# Mutating a nanobody against a DUF177 domain-containing protein

The target is a DUF177 domain-containing protein from an Acholeplasmataceae bacterium.

Target sequence: MKWSLQQLHKHNGKPFSFSGTFNFEKEIENISDILGISEVEVEGIGRNVFEDDFKFDLHIRATLTLEDARTLEPVLYPLDLEVSEVFSTNPDNADAYFVEKNTIDLRPLVWECILLEKPMRIVKEEVTDN

Starting nanobody, numbered sequentially along the chain: QVQLVESGGGSVQAGGSLRLSCAASGSAILFPARGWYRQAPGKQRELVAAIRLLGITNYADFVKGRFTISRDNAKNTVYLQMNSLKPEDTAVYYCKAKRIRIKGKEDKYAYWGQGTQVTVSS

Predicted complex (target, then binder):
């Protein structure tokens, strides 16, 4: 999920959809409280909103395996995120993700979303039938 | 409840250096995007430098390698090292923090500091 701006402009201002996966298993090796991560599924829609500005709406799904803070046992933590971001070549656009080298790459953004949504501490809850 | 507190401003002669700091308090949340903006009297606020959580940086063209942005996530603080200062760099410098828009999260996605004055004399 990486495009040059030239590739993106070939859509002639029409929305385009995409899907794919990311593997972040290497990235978690340096994060002690993450024991595992599934493949990260991404579905999205991109569109040109102004000049070289592109808006991306993403649906990010993954499952983390985290360490229970009390028992130290593995706990599955599902992530299901709907994210919106604008990419821009204009450095004065403070509200946008800055585009270098005329290339938009979703991988760093997706990883940021996962890191920011991971809880600092997790305890597995028991489910009781009524 | 998030407050951004700038420090490190002041007066310096042309060619000198200053280091600005911006600490985020009132929340344990890290921000995916941090940055510095400046505004001189009678001018619009403009980007100086920005940095993302993973270290990707962006600089305004007028910086021309004179300034370096960095972040310390453990202290929730962003820095601007300003070298080879010019009188044209005289402005109020503001730090900014931005969240990613996630459906169902809080409406406030942008936070600004109160500003710190930088004055560069000839």
């Amino acid at each position: 999920m990486k495009w040059s701006l030239q590739q993106l402009h070939k859509h002639n201002g029409k929305p385009f959809s995409f899907s794919g996966t990311f593997n972040f298993e290497k990235e978690i090796e340096n994060i002690s409280d993450i024991l595992g991560i599934s493949e990260v599924e991404v579905e999205g829609i991109g569109r040109n909103v102004f000049e070289d500005d592109f808006k991306f709406d993403l649906h990010i799904r993954a499952t983390l395996t985290l360490e229970d803070a009390r028992t130290l046992e593995p706990v599955l933590y599902p992530l299901d995120l709907e994210v919106s971001e604008v990419f821009s070549t204009n450095p004065d656009n403070a509200d946008a993700y800055f585009v270098e080298k005329n290339t938009i790459d979703l991988r760093p953004l997706v990883w940021e979303c996962i890191l920011l949504e991971k809880p600092m501490r997790i305890v597995k809850e028991e489910v009781t039938d009524n | 409840q998030v407050q951004l507190v700038e420090s490190g401003g002041g007066s310096v002669q042309a060619g000198g250096s200053l280091r600005l700091s911006c600490a985020a308090s009132g929340s344990a949340i890290l921000f995916p995007a941090r940055g510095w903006y400046r505004q001189a009297p009678g001018k619009q606020r403009e980007l100086v430098a920005a940095i993302r959580l993973l270290g990707i940086t962006n600089y305004a063209d007028f910086v021309k390698g004179r300034f370096t942005i960095s972040r310390d996530n453990a202290k929730n603080t962003v820095y601007l090292q300003m070298n080879s200062l010019k009188p044209e760099d005289t402005a109020v410098y503001y730090c900014k923090a931005k969240r990613i828009r996630i459906k169902g999260k809080e409406d406030k996605y942008a936070y600004w500091g109160q500003g710190t004055q930088v004055t560069v004399s000839s």

Every structure, gain, loss and tie described here is a computed estimate, not a measurement.

## Tryptophan in place of Arg52

If built, would the Trp52 nanobody outbind the starting design, our first reference? Probably not; it is predicted to fall far short. Arg52, in CDR2, forms salt bridges with the target's Glu85 and Glu112 and rests against its Tyr97. Tryptophan has no charge to offer these acids, and the variant cannot be placed reliably on the target.

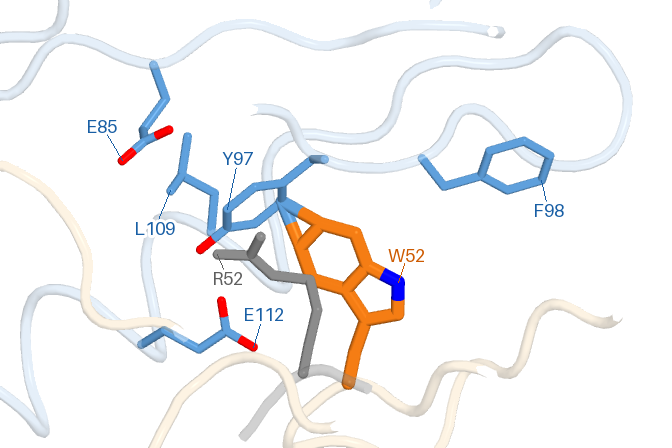
Tryptophan (orange) in place of Arg52 (gray), with the target's Glu85, Tyr97 and Glu112 in blue. Here and below, any dashes link polar atoms that lie close in one sampled model; some don't hold up in repeat predictions, and the text doesn't count them.

## Arginine in place of Lys105

How would this CDR3 mutation change the interaction? It is predicted to strengthen it, so Arg105 joins the reference. Either residue pairs with Glu117 on the target's helix, and the binder's Ile102 actually loses touch with that glutamate. Arginine's broad charged tip may suit the carboxylate better, but the contacts alone do not explain the gain.

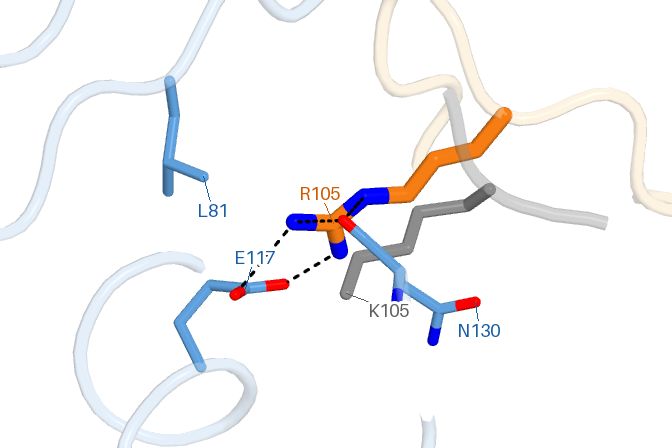
Arginine in place of Lys105, with the target's Leu81 and Glu117.

## Leucine in place of Ile100, glutamine in place of Arg101

Gain, loss or no change from these CDR3 mutations? A predicted gain, and both are kept. Ile100 touches the target's Val83, Leu109 and Cys113, whereas leucine meets Cys113 and Leu116, shifting its hydrophobic contact along the helix. Gln101 retains the backbone hydrogen bond to the target's Ser84, which needs no particular side chain. Neither mutation can be credited alone.

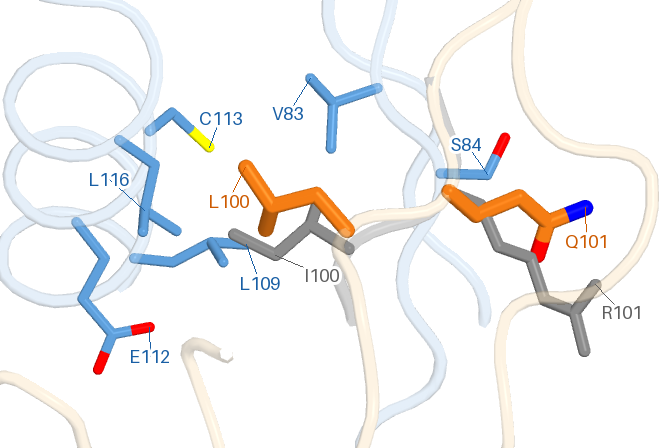
Leucine in place of Ile100 and glutamine in place of Arg101, with the target's Ser84, Cys113 and Leu116.

## Tyrosine in place of Arg52, leucine in place of Arg105

Do these mutations make the nanobody a weaker binder? Yes, much weaker by prediction. The reference's Arg52 pairs with the target's Glu112, and its Arg105 with Glu117. Neutral replacements cannot form those salt bridges, a plausible reason why no dependable binding arrangement emerges.

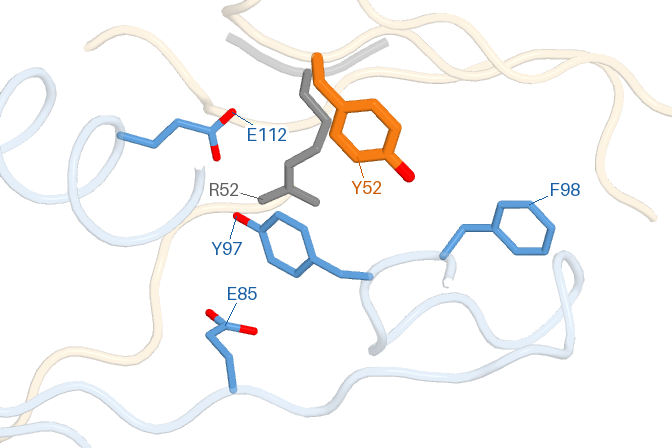
Tyrosine in place of Arg52, with the target's Glu85, Tyr97 and Glu112.

## Alanine in place of Pro32, arginine in place of Lys96

Would a nanobody with this pair beat the reference? Most likely, the prediction says, and both mutations carry forward. In CDR1, Pro32 leans on the target's Leu116, while alanine only grazes it and Glu112. In CDR3, Arg96 keeps lysine's salt bridge to the target's Asp95 and contact with Ala94, but drops the hydrogen bond to Ala94's backbone. These contacts leave the gain unexplained.

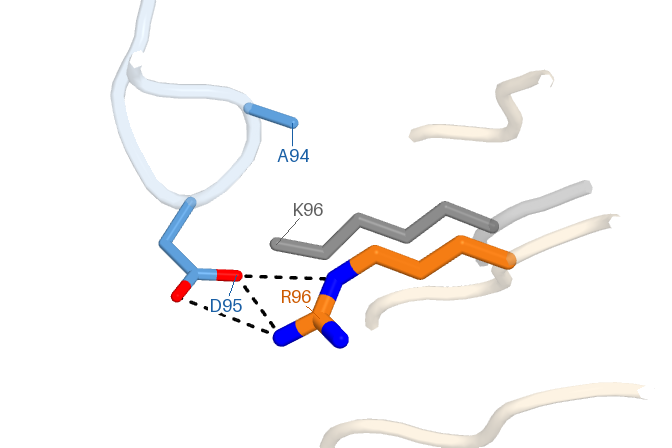
Arginine in place of Lys96, with the target's Ala94 and Asp95.

## Aspartate in place of Leu53, serine in place of Leu100

What would these mutations do to the interaction? They are expected to weaken it sharply, leaving no credible modelled complex. Leu53 in CDR2 covers the target's Leu115 and Leu116, and Leu100 covers Cys113 and Leu116. Small polar replacements probably abandon this hydrophobic patch, and aspartate may also repel the target's nearby Glu112.

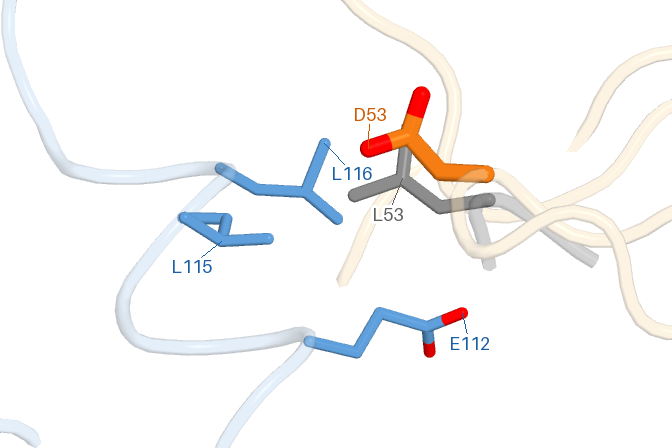
Aspartate in place of Leu53, with the target's Glu112, Leu115 and Leu116.

## Lysine in place of Arg52, histidine in place of Lys103

Gain, loss or no change here? A large predicted loss. Lys52 still touches the target's Tyr97 but, despite its charge, bridges to neither Glu85 nor Glu112. In CDR3, His103 keeps the backbone hydrogen bond to the target's Glu82, yet trades the salt bridge there for a hydrogen bond to Ser84. Lost charge pairing at either position could be responsible.

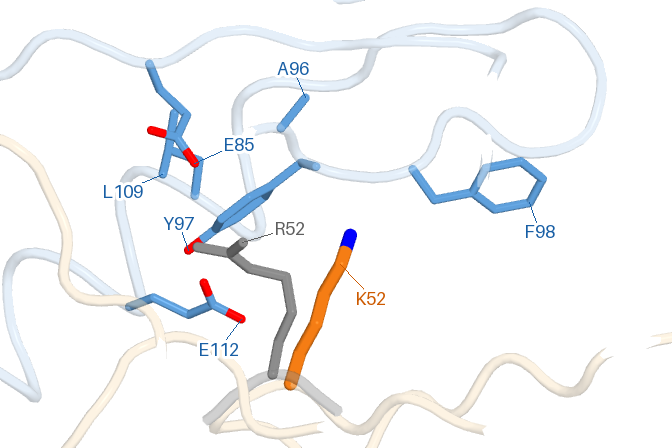
Lysine in place of Arg52, with the target's Glu85, Tyr97 and Glu112.

## Arginine in place of Lys98, glutamate in place of Gln101

Does this CDR3 pair weaken binding? No, predicted binding is about the same, and the reference stays. Arg98 preserves lysine's salt bridge to the target's Glu85 and adds another to Asp95. Glu101 keeps the backbone bond to the target's Ser84. An extra salt bridge evidently need not bring a net gain.

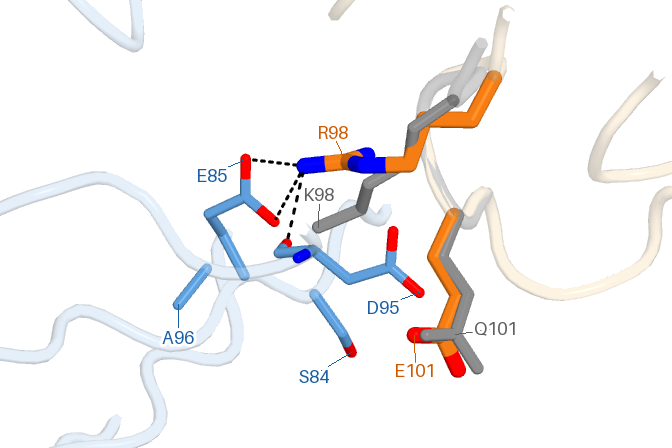
Arginine in place of Lys98 and glutamate in place of Gln101, with the target's Ser84, Glu85 and Asp95.

## Asparagine in place of Leu53, valine in place of Thr57

Would this CDR2 variant outdo the reference? Probably not; they are predicted to be even, so neither mutation is kept. Asn53 gives up the target's Leu115 but touches Glu112 and Leu116, suggesting that this position tolerates a neutral polar residue. Valine, like threonine, merely brushes the target's Glu100.

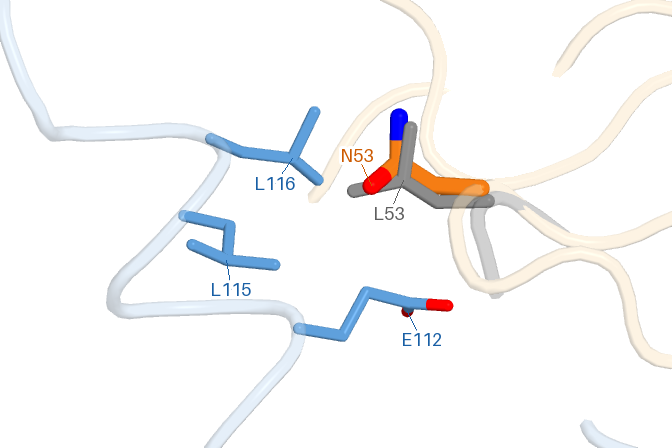
Asparagine in place of Leu53, with the target's Glu112, Leu115 and Leu116.

## Arginine in place of Ile102, lysine in place of Arg105

How would these CDR3 mutations alter the interaction? The prediction is little change, and the reference stands. In the current reference, Ile102 touches the target's Glu117 while Arg105 pairs with its charge. Arg102 takes over that salt bridge and Lys105 has no lasting contact, so the pairing seems simply to move.

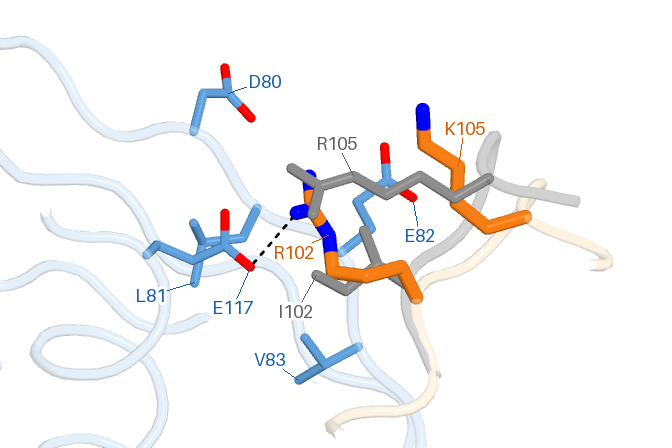
Arginine in place of Ile102 and lysine in place of Arg105, with the target's Glu117.

## Arginine in place of Leu30, tyrosine in place of Leu53

Gain, loss or no change from this pair? A computed gain, and both enter the reference. Leu30, in CDR1, hardly reaches the target's Leu116. Arginine lies against Leu116 and Met120 and hydrogen-bonds to the backbone of Leu115, Leu116 and Lys118, plausibly exploiting free carbonyls where the helix ends. Tyr53 keeps leucine's contacts with the target's Leu115 and Leu116 and adds Glu112. Either mutation, or both, may contribute.

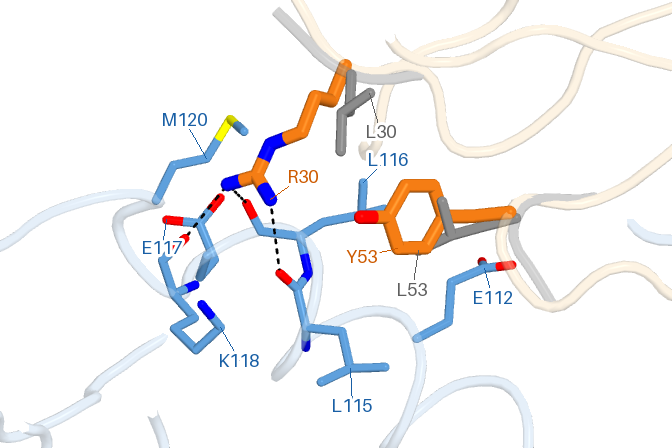
Arginine in place of Leu30 and tyrosine in place of Leu53, with the target's Leu115, Leu116, Lys118 and Met120.

## Phenylalanine in place of Tyr53, lysine in place of Arg96

Is this variant a weaker binder? No, it is predicted to be about equal, and the reference is retained. Phe53 covers the target's Glu112, Leu115 and Leu116 just as tyrosine does, so the hydroxyl appears dispensable. Lys96 matches arginine's contact with the target's Ala94 and salt bridge to Asp95.

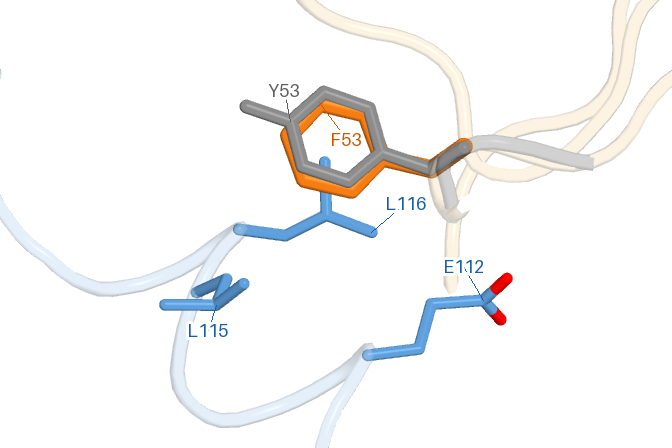
Phenylalanine in place of Tyr53, with the target's Glu112, Leu115 and Leu116.

## Lysine in place of Arg52, tryptophan in place of Tyr53

If made, would this CDR2 variant beat the reference? Probably not; its predicted binding is far weaker. Lys52 forfeits the salt bridges to the target's Glu85 and Glu112 and instead hydrogen-bonds to the backbone of Asp95 and Ala96. Trp53 loses the target's Leu115 but gains a backbone hydrogen bond to Glu112. Elsewhere, the binder's Arg30 leaves the target's Met120.

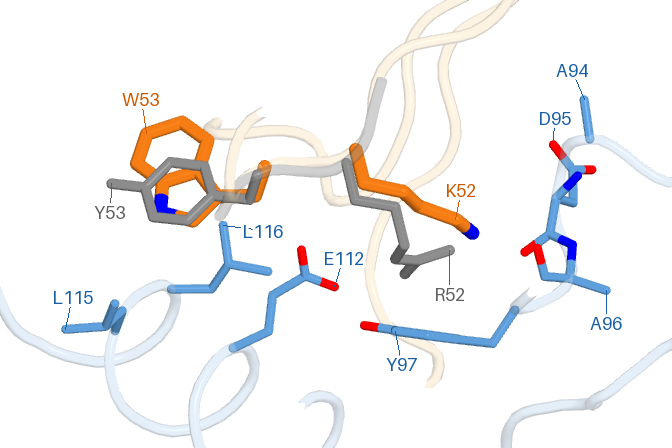
Lysine in place of Arg52 and tryptophan in place of Tyr53, with the target's Asp95, Ala96, Glu112 and Leu116.

## Phenylalanine in place of Tyr53, arginine in place of Lys98

How would this combination affect the interaction? The prediction leaves it essentially unchanged, and neither mutation is adopted. Phe53 again reproduces tyrosine's contacts. Arg98 still pairs with the target's Glu85 and touches Asp95, losing the hydrogen bond to Asp95's backbone. Either basic residue seems to serve here.

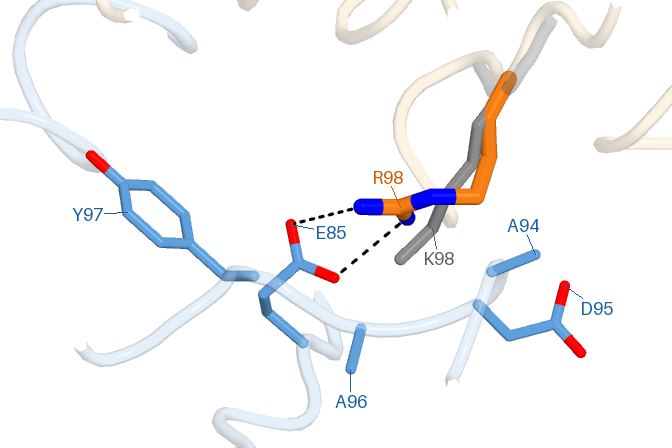
Arginine in place of Lys98, with the target's Glu85 and Asp95.

## Tryptophan in place of Tyr53

Gain, loss or no change from this mutation alone? No real change is predicted, so tyrosine stays. The larger ring keeps the target's Glu112 and Leu116 while giving up Leu115. Since Trp53 is tolerated alone, Lys52 becomes the likely cause of the earlier loss when they were combined.

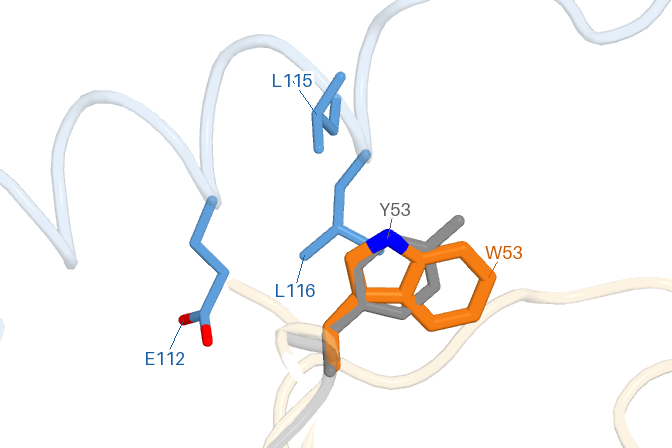
Tryptophan in place of Tyr53, with the target's Glu112, Leu115 and Leu116.

## Phenylalanine in place of Arg52, threonine in place of Asn58

Do these CDR2 mutations weaken binding? Yes, greatly, according to the prediction. Phe52 keeps contact with the target's Tyr97 but cannot pair with Glu85 or Glu112, and Thr58 loses asparagine's contact with the target's Phe98. The missing arginine is the likelier cause, given the earlier rounds, though threonine may contribute.

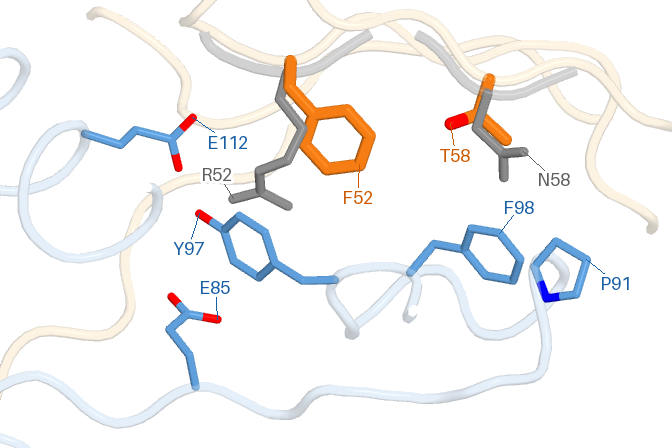
Phenylalanine in place of Arg52 and threonine in place of Asn58, with the target's Glu85, Tyr97, Phe98 and Glu112.

## What this target wants

The best design is the last reference, carrying Arg30, Ala32, Tyr53, Arg96, Leu100, Gln101 and Arg105. Its interface is modelled with confidence, and its predicted binding is far better than the start's.

Final sequence: QVQLVESGGGSVQAGGSLRLSCAASGSAIRFAARGWYRQAPGKQRELVAAIRYLGITNYADFVKGRFTISRDNAKNTVYLQMNSLKPEDTAVYYCRAKRLQIKGREDKYAYWGQGTQVTVSS

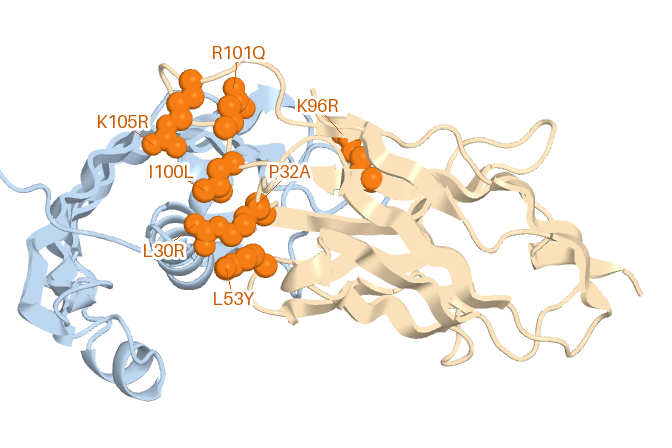
The final complex, with the target pale blue, the binder pale orange and the mutated side chains as orange spheres.

Above all, the predictions favor arginine at binder position 52, pairing with the target's Glu85 and Glu112. Every variant lacking it fares far worse, including those with lysine, so its forked charged tip probably matters as well as its charge.

They also favor basic CDR3 residues facing the target's other acidic contacts: lysine or arginine at 96 for Asp95 and at 98 for Glu85, Lys103 for Glu82, and arginine at 105, or perhaps 102, for Glu117. The binder's backbone at 101 and 103 bonds to the target's strand, with some side-chain freedom at 101.

Along the target's helix, the favored design has leucine at 100 and an aromatic ring at 53 against the Leu116 patch, with Arg30 bonding to the backbone at the helix's end. The binder's Leu54 adds contact with the target's Trp111, while framework residues Tyr37 and Leu47 meet the loop from Pro91 to Ala94. The predictions argue against replacing Arg52, stripping away salt bridges, or combining an acid at 53 with a small polar residue at 100.